Biochemist: The target is a bacterial HicA family toxin from a type II toxin-antitoxin system. The site mixes lysines and arginines with exposed hydrophobic side chains, so how does an antibody Fv cover the greasy parts while keeping the polar groups satisfied?

The target sequence: MPKNIPSLKPKELIKLLEQAGCTFHREGKGDHCLYTREVDGKRRVVPIYMGAREMSPGYVLRIFRQFGFTDEEVESLLS

The starting Fv: VH: QVQLVQSGAEVKKPGASVKVSCKAFGYTSTIYQTHWVRQAPGQGLEWVGWIDIDSGNTNYAQKFQGRVTMTRDTSISTAYMELSRLRSDDTAVYYCARGVFGTDYLQIWGQGTMVTVSS VL: DIQMTQSPSSVSASVGDRVTIACRASESISIILNWYQQRPGKAPQLLIYAAKYLQSGVPSRFSGSGSGTDFTLTINSLQPEDFATYYCQQTYNTPWTFGGGTKLEIK

The two are predicted to dock like this:
Amino acid sequence: MPKNIPSLKPKELIKLLEQAGCTFHREGKGDHCLYTREVDGKRRVVPIYMGAREMSPGYVLRIFRQFGFTDEEVESLLS
Amino acid sequence: QVQLVQSGAEVKKPGASVKVSCKAFGYTSTIYQTHWVRQAPGQGLEWVGWIDIDSGNTNYAQKFQGRVTMTRDTSISTAYMELSRLRSDDTAVYYCARGVFGTDYLQIWGQGTMVTVSS
Amino acid sequence: DIQMTQSPSSVSASVGDRVTIACRASESISIILNWYQQRPGKAPQLLIYAAKYLQSGVPSRFSGSGSGTDFTLTINSLQPEDFATYYCQQTYNTPWTFGGGTKLEIK
Repeated sequence: MPKNIPSLKPKELIKLLEQAGCTFHREGKGDHCLYTREVDGKRRVVPIYMGAREMSPGYVLRIFRQFGFTDEEVESLLS
Repeated sequence: QVQLVQSGAEVKKPGASVKVSCKAFGYTSTIYQTHWVRQAPGQGLEWVGWIDIDSGNTNYAQKFQGRVTMTRDTSISTAYMELSRLRSDDTAVYYCARGVFGTDYLQIWGQGTMVTVSS
Repeated sequence: DIQMTQSPSSVSASVGDRVTIACRASESISIILNWYQQRPGKAPQLLIYAAKYLQSGVPSRFSGSGSGTDFTLTINSLQPEDFATYYCQQTYNTPWTFGGGTKLEIK
């Protein structure tokens, strides 16, 4: 259970996602970029808002969950 | 800048259904969720669920699973919540709400739609 | 489901007072906790997100703190417009749940 979820700047979140196996897909509308992750034969496409100075912990957690990371994996990636 | 305008008050009998609309103005992105929150008279706030406007995916509180359906029409920037098999304890003001950038905090709220269920 | 318990359920205070409202989660939610103000007859308005960050336009007399399970909203130097009901909300896990509310009344 991820206990200490930080706020992150968009570039910090992207760096962690890339380290975790997510890849850039394309630019989206309204300052969003789309990233993808394949896990267990399923492809997940998640839009990420890039225009904020800092992303809230709730947003950060939701993004990881949309990619299919377990809470245990999220805790490991954010430690 | 972003505004949410909801459909008007409804009076229904037990067993009927109601469909509330929520039209968004002042923002063109579809990358956000519209949340529905209700408030019975004199009571607190209760989250009903959300719909992801881009994908159409939904997440409902278990209490409403099987009775609530959330949809959207992106061509007119409108989200809908339909609640079926109404009973008197469904009497409440129903709000739609959203974050500005798909965030988890609700910055923008509609004016509310009173739904009264009485025999 | 994560239950959110607010205390007190109501409080009477005078203009100029400092008021503290508590919110407790039934399990850890990190700092993923929002506060809303609702004036009579109006929709709720966001005050604070992520336990401590003020929403744009919210006066600095409002502050939030806490992490894990215990959170507080503090209003310094209470103003007449602050008489309202306050709700905490967790957005850590669905269903996203609100506390029962704290009604702040003028003494």

Structural biologist: All the structures and binding changes here are computed, not measured. Numbering is sequential along each chain; binder residues carry VH or VL, and the rest are the target's.

Biochemist: VH Thr103 grazes target Tyr59 and Arg62, and VL Ile32 rests on Pro57 and Gly58. Does VH Thr103 to Asp with VL Ile32 to Ala help or hurt?

Structural biologist: It is predicted to hurt, and no reliable pose emerges. Alanine may give up hydrophobic packing, but either mutation could be responsible.

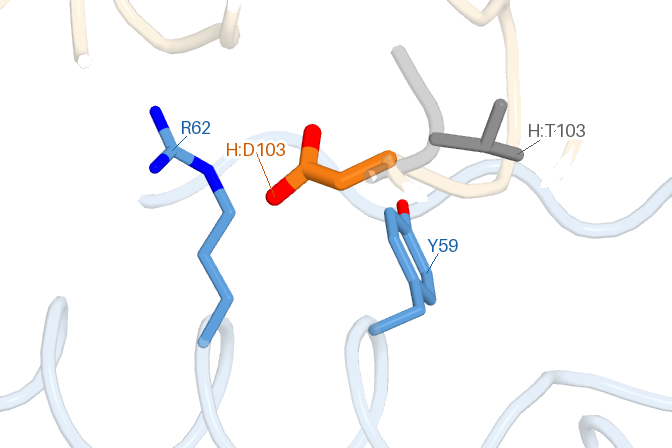
VH Thr103 to Asp near target Tyr59 and Arg62, with the old side chain gray, the new one orange and target residues blue. In every panel, a dashed line is a polar contact in that particular model; the text goes by what most predictions agree on, which may be fewer bonds.

Biochemist: VL Tyr92 lies against target Met1, Pro2, Ile5 and Leu61, and hydrogen-bonds to Pro2's backbone and, through its own backbone, to Arg65. How would VL Tyr92 to Arg change engagement?

Structural biologist: It weakens predicted engagement and leaves the pose uncertain. A positive charge probably suits this hydrophobic patch beside Arg65 poorly.

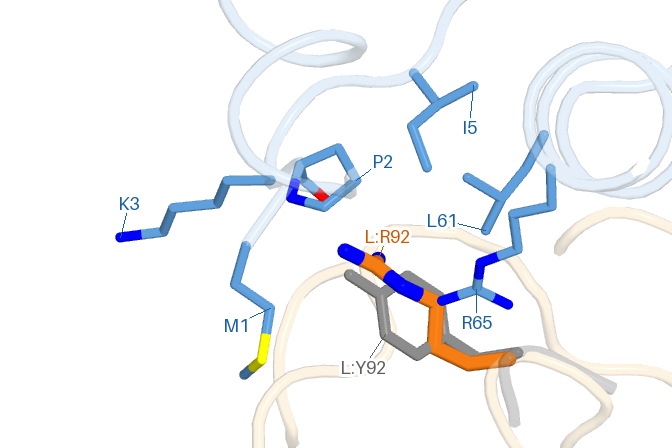
VL Tyr92 to Arg, laid onto the earlier pose, near target Met1, Pro2, Ile5, Leu61 and Arg65.

Biochemist: VL Ile31 touches target Pro57. Is VL Ile31 to Phe, with the lightly engaged VH Thr103 to Trp, likely to make the binder stickier?

Structural biologist: No, it is expected to be less sticky. The larger rings may crowd the interface, but there is no dependable pose to show that.

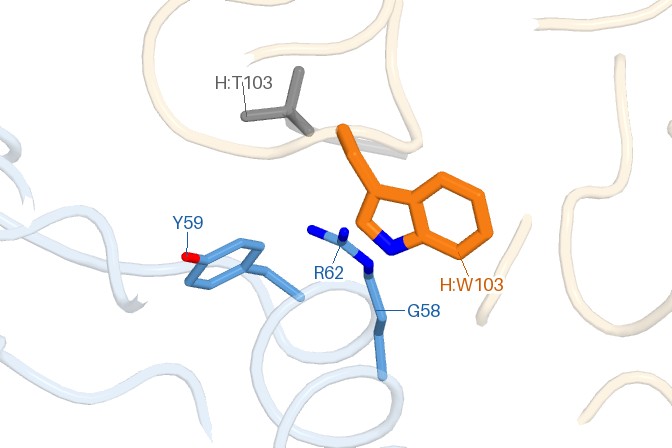
VH Thr103 to Trp near target Gly58, Tyr59 and Arg62.

Biochemist: VL Ser30 hydrogen-bonds to the backbone of target Lys3. Briefly, VL Ser30 to Thr and binding?

Structural biologist: Impairs it, in the prediction. Threonine keeps the hydroxyl, and with the pose unresolved, contacts offer no explanation.

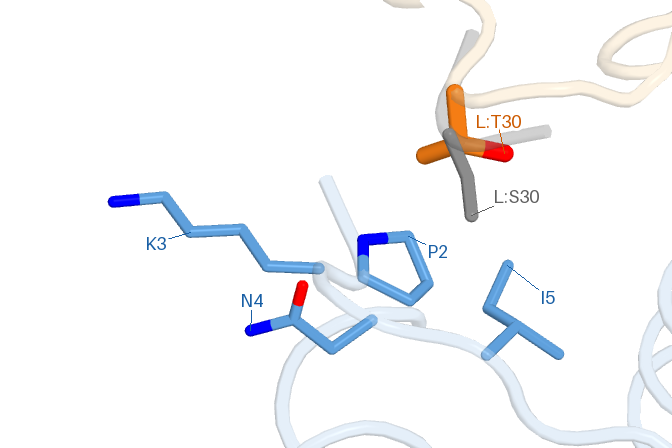
VL Ser30 to Thr near target Pro2, Lys3, Asn4 and Ile5.

Biochemist: VH Tyr105 brushes target Ser56, and VL Asn93 hydrogen-bonds to Arg65. Does VH Tyr105 to His with VL Asn93 to Tyr help or hurt?

Structural biologist: It hurts computed binding, and the placement is doubtful. Losing the amide that partners Arg65 is a plausible cause, though the pair's effects cannot be separated.

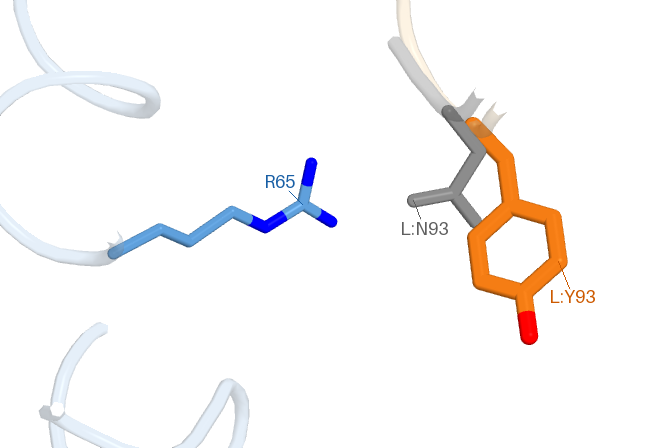
VL Asn93 to Tyr, laid onto the earlier pose, near target Arg65.

Biochemist: How would VL Ile32 to Gly alone, over target Pro57 and Gly58, change engagement?

Structural biologist: Modelled engagement weakens, with no settled pose. Isoleucine probably supplies a nonpolar cover for the start of that target helix, which glycine cannot.

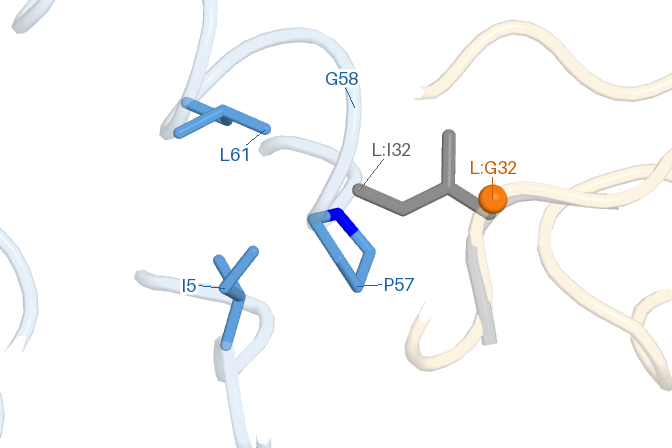
VL Ile32 to Gly, laid onto the earlier pose, near target Ile5, Pro57, Gly58 and Leu61.

Biochemist: Back to the ring against target Met1 and Leu61: is VL Tyr92 to Thr likely to make the binder stickier?

Structural biologist: No, less sticky by prediction. The pose is unclear, but threonine seems too short to span the patch, despite also having a hydroxyl.

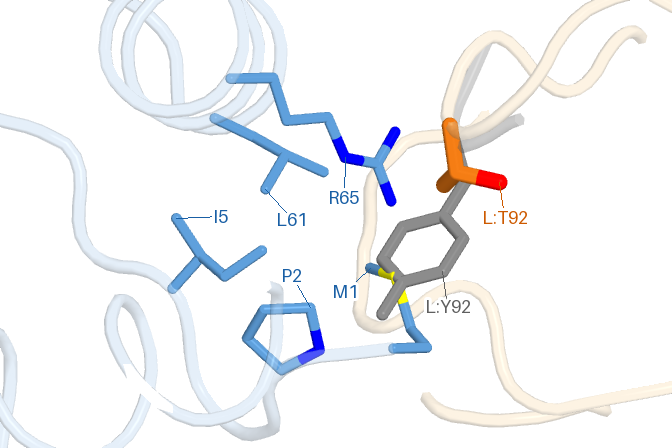
VL Tyr92 to Thr near target Met1, Pro2, Ile5, Leu61 and Arg65.

Biochemist: VH Ile31 sits against target His32 and Pro47. Briefly, VH Ile31 to Asn and binding?

Structural biologist: Predicted binding suffers, so the start remains the running best. No trustworthy pose results, but those two rings probably prefer a hydrocarbon neighbor to a polar amide.

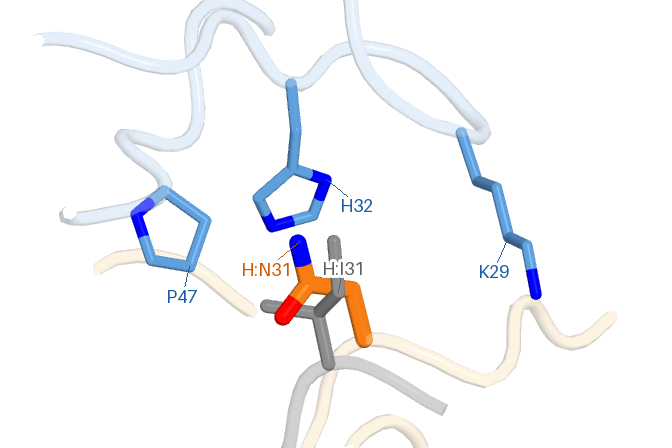
VH Ile31 to Asn near target Lys29, His32 and Pro47.

Biochemist: In CDR-H3, VH Phe101 leans on target Tyr49. Does VH Phe101 to Pro help or hurt?

Structural biologist: It helps greatly in the prediction, and becomes the running best. Proline still meets Tyr49. The VH Gly102 backbone trades its hydrogen bond to Arg62 for one to the Ser56 backbone, and the VH Asp104 backbone also bonds to Ser56. VL Ile32 takes over Ile5 from VL Tyr92, which loses its bond to Pro2. Removing the bulky phenyl ring may let the loop settle against Ser56.

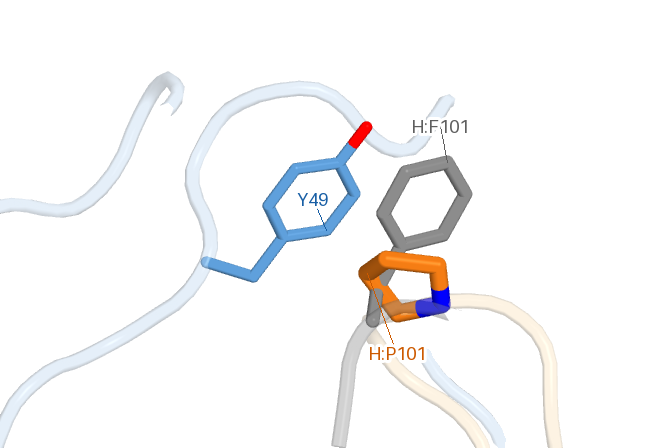
VH Phe101 to Pro near target Tyr49.

Biochemist: VL Tyr92 now touches target Met1 and Leu61, keeps its backbone bond to Arg65 and hydrogen-bonds to Asp71. How would VL Tyr92 to Arg change engagement here?

Structural biologist: It sharply weakens predicted engagement, again without a credible pose. Even with Asp71 nearby, arginine apparently cannot replace the aromatic packing.

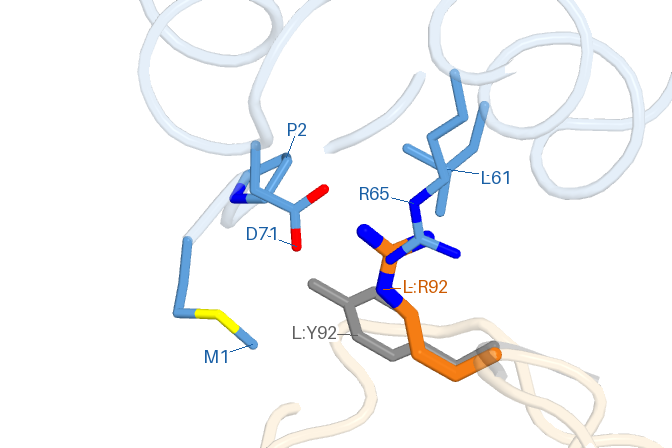
VL Tyr92 to Arg, laid onto the earlier pose, near target Met1, Leu61, Arg65 and Asp71.

Biochemist: VL Ser30 now bonds to target Pro2's backbone, while VH Thr34 makes no lasting contact. Is VH Thr34 to Met with VL Ser30 to Thr likely to make the binder stickier?

Structural biologist: Yes, it is predicted to be stickier, and both carry forward. VL Thr30 rests on Ile5, VH Met34 stays off the target, and VL Tyr92 loses its Asp71 bond. Since the same threonine fared worse earlier, the gain may reflect the methionine or the changed surroundings.

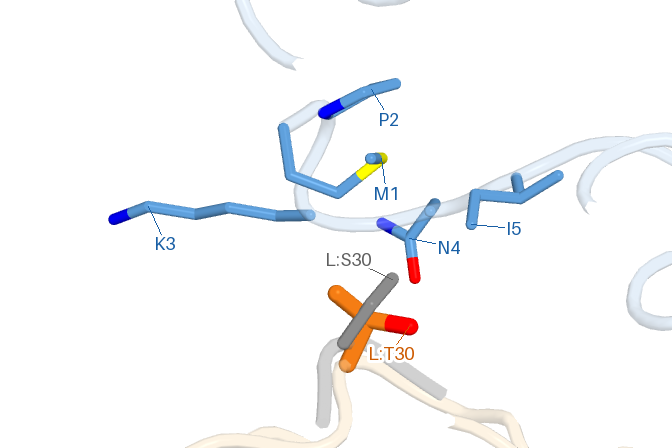
VL Ser30 to Thr near target Met1 through Ile5.

Biochemist: VH Gly99 has no consistent target contact. Briefly, VH Gly99 to Thr and binding?

Structural biologist: Improves it, as computed, giving a new running best. Threonine has no consistent contact either, so the interface doesn't explain it. It may restrain CDR-H3.

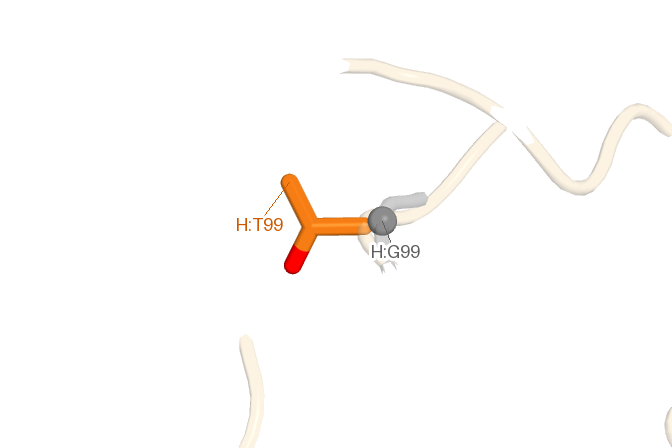
VH Gly99 to Thr, with no target residue close enough to draw.

Biochemist: VH Ile31 still meets target His32 and Pro47, and VH Gln33 hydrogen-bonds to Arg62. Does VH Ile31 to Leu with VH Gln33 to Leu help or hurt?

Structural biologist: Neither: predicted binding is about the same, and the pair is not kept. VH Leu31 holds both contacts and adds Gly28, and VH Ser29 reaches Lys29, but VH Leu33 only skims Arg62. Extra packing may offset the lost hydrogen bond.

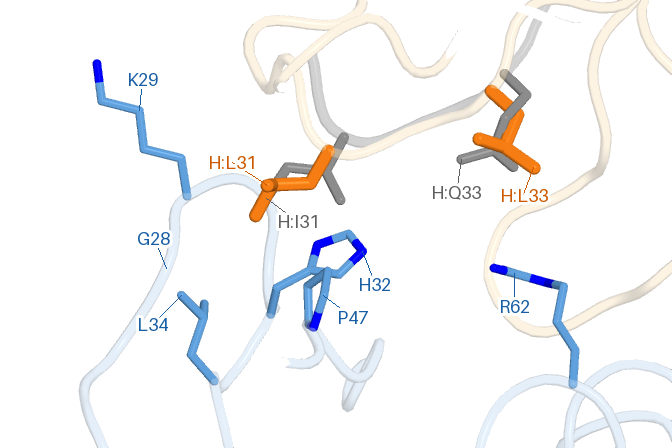
VH Ile31 to Leu and VH Gln33 to Leu near target Gly28, Lys29, His32, Pro47 and Arg62.

Biochemist: VH Gln107 has no stable partner on the target. How would VH Gln107 to Gly change engagement?

Structural biologist: It strengthens modelled engagement and joins the running best. Glycine finds no partner itself, but VH Thr103 now presses on Ser56, which suggests a small adjustment of the loop.

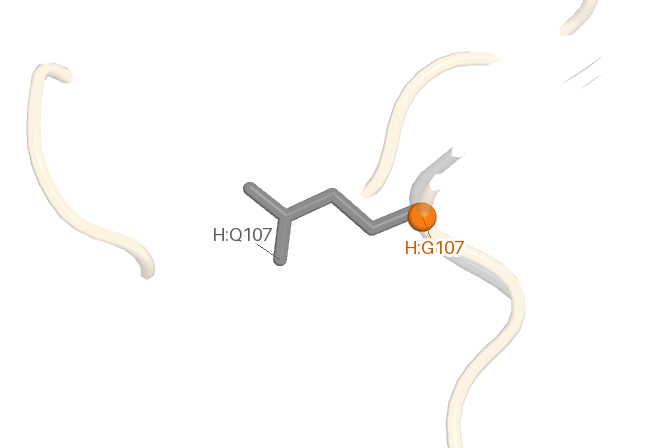
VH Gln107 to Gly, with no target residue close enough to draw.

Biochemist: Is VH Ile31 to Gly, at the contact with target His32 and Pro47, likely to make the binder stickier?

Structural biologist: No, it is expected to be far less sticky. Glycine loses Pro47 and scarcely reaches His32. As with the asparagine variant, the likely cost is missing hydrophobic bulk.

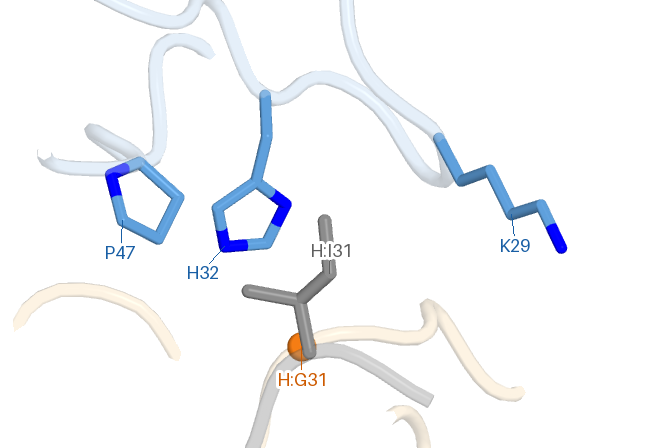
VH Ile31 to Gly near target Lys29, His32 and Pro47.

Biochemist: The binder's own VL Tyr49, in the framework, lies against target Ser56. Briefly, VL Tyr49 to Gly and binding?

Structural biologist: Essentially no predicted effect, so tyrosine stays. Its contact goes, as do those of VL Thr30 with Met1 and VL Ile32 with Ile5. VH Tyr105 now covers Ser56, perhaps compensating.

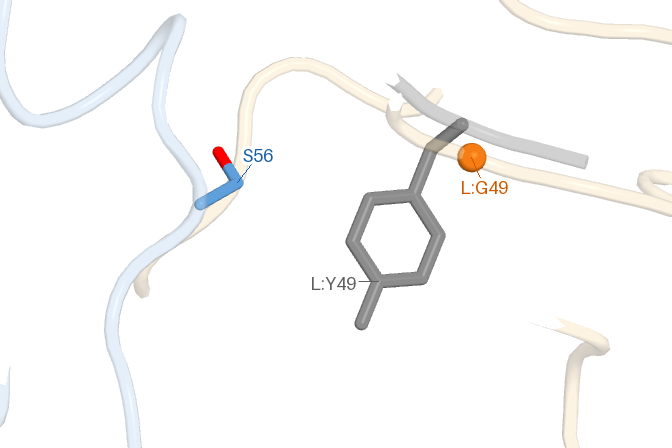
VL Tyr49 to Gly near target Ser56.

Biochemist: VH Pro101 rests on target Tyr49. Does VH Pro101 to Glu help or hurt?

Structural biologist: Neither, by prediction, and proline is retained. Glutamate also lies against Tyr49, though VH Thr103 slips off Ser56. The earlier gain here therefore probably owes more to removing phenylalanine than to proline's rigidity.

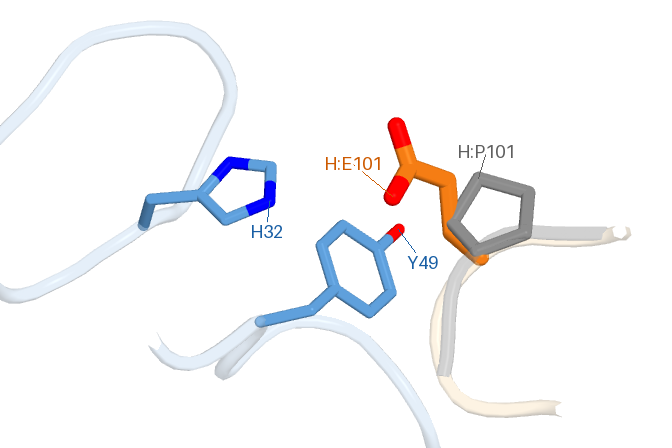
VH Pro101 to Glu near target His32 and Tyr49.

Biochemist: VH Tyr27 grazes target Gly30, and VH Gly102 bonds backbone to backbone with Ser56. How would VH Tyr27 to Leu with VH Gly102 to Arg change engagement?

Structural biologist: It greatly weakens predicted engagement. VH Leu27 makes no lasting contact. VH Arg102 keeps the backbone bond and presses on target Tyr49, Arg53 and Met55, while VH Pro101 loses Tyr49. Crowding and repulsion from Arg53 may outweigh a new salt bridge between VH Asp54 and Lys29, although neither mutation is seen alone.

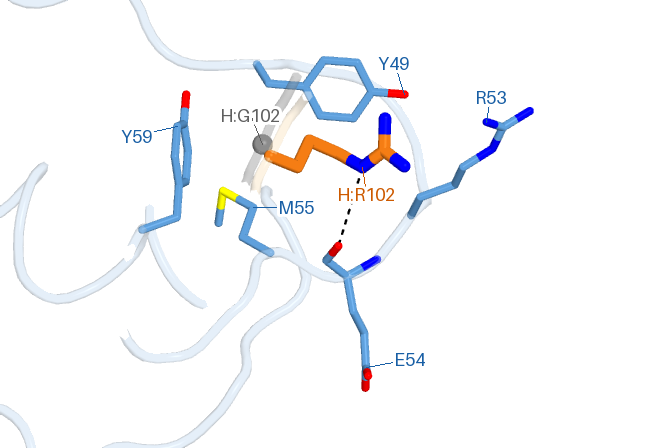
VH Gly102 to Arg near target Tyr49, Arg53, Glu54, Met55 and Tyr59.

Biochemist: Which design ranks highest overall?

Structural biologist: The one carrying VH Thr34 to Met, VH Gly99 to Thr, VH Phe101 to Pro, VH Gln107 to Gly and VL Ser30 to Thr. Its predicted binding is far better than the start's, and its interface is confidently modelled.

Its sequence: VH: QVQLVQSGAEVKKPGASVKVSCKAFGYTSTIYQMHWVRQAPGQGLEWVGWIDIDSGNTNYAQKFQGRVTMTRDTSISTAYMELSRLRSDDTAVYYCARTVPGTDYLGIWGQGTMVTVSS VL: DIQMTQSPSSVSASVGDRVTIACRASESITIILNWYQQRPGKAPQLLIYAAKYLQSGVPSRFSGSGSGTDFTLTINSLQPEDFATYYCQQTYNTPWTFGGGTKLEIK

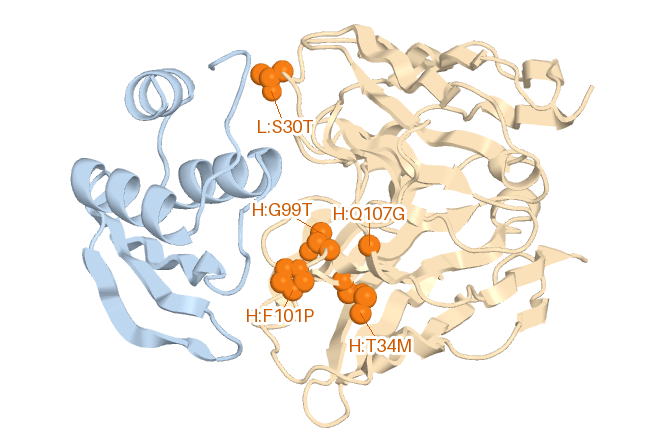
The whole final complex, with the target pale blue, the binder pale orange and side chains that differ from the start as orange spheres.

Biochemist: So what does this target want from a binder?

Structural biologist: The predictions favor hydrophobic anchors: an aliphatic side chain at VH 31 against His32 and Pro47, isoleucine at VL 32 over Ile5, Pro57 and Gly58, and tyrosine at VL 92 against Met1 and Leu61. VL Ile31 and VL Ala50 add cover on Pro57. The polar contacts come from VL Asn93 and the VL Tyr92 backbone at Arg65, and from VH Gly102 and VH Asp104 at Ser56.

In CDR-H3 they favor proline or glutamate over phenylalanine at VH 101, with threonine at VH 99 and glycine at VH 107 probably acting indirectly. They disfavor stripping the anchors down or substituting asparagine at VH 31 or arginine at VL 92. Less certainly, since the evidence comes from paired mutations, they disfavor large rings at VH 103, VL 31 and VL 93, and a bulky positive side chain at VH 102 beside Arg53.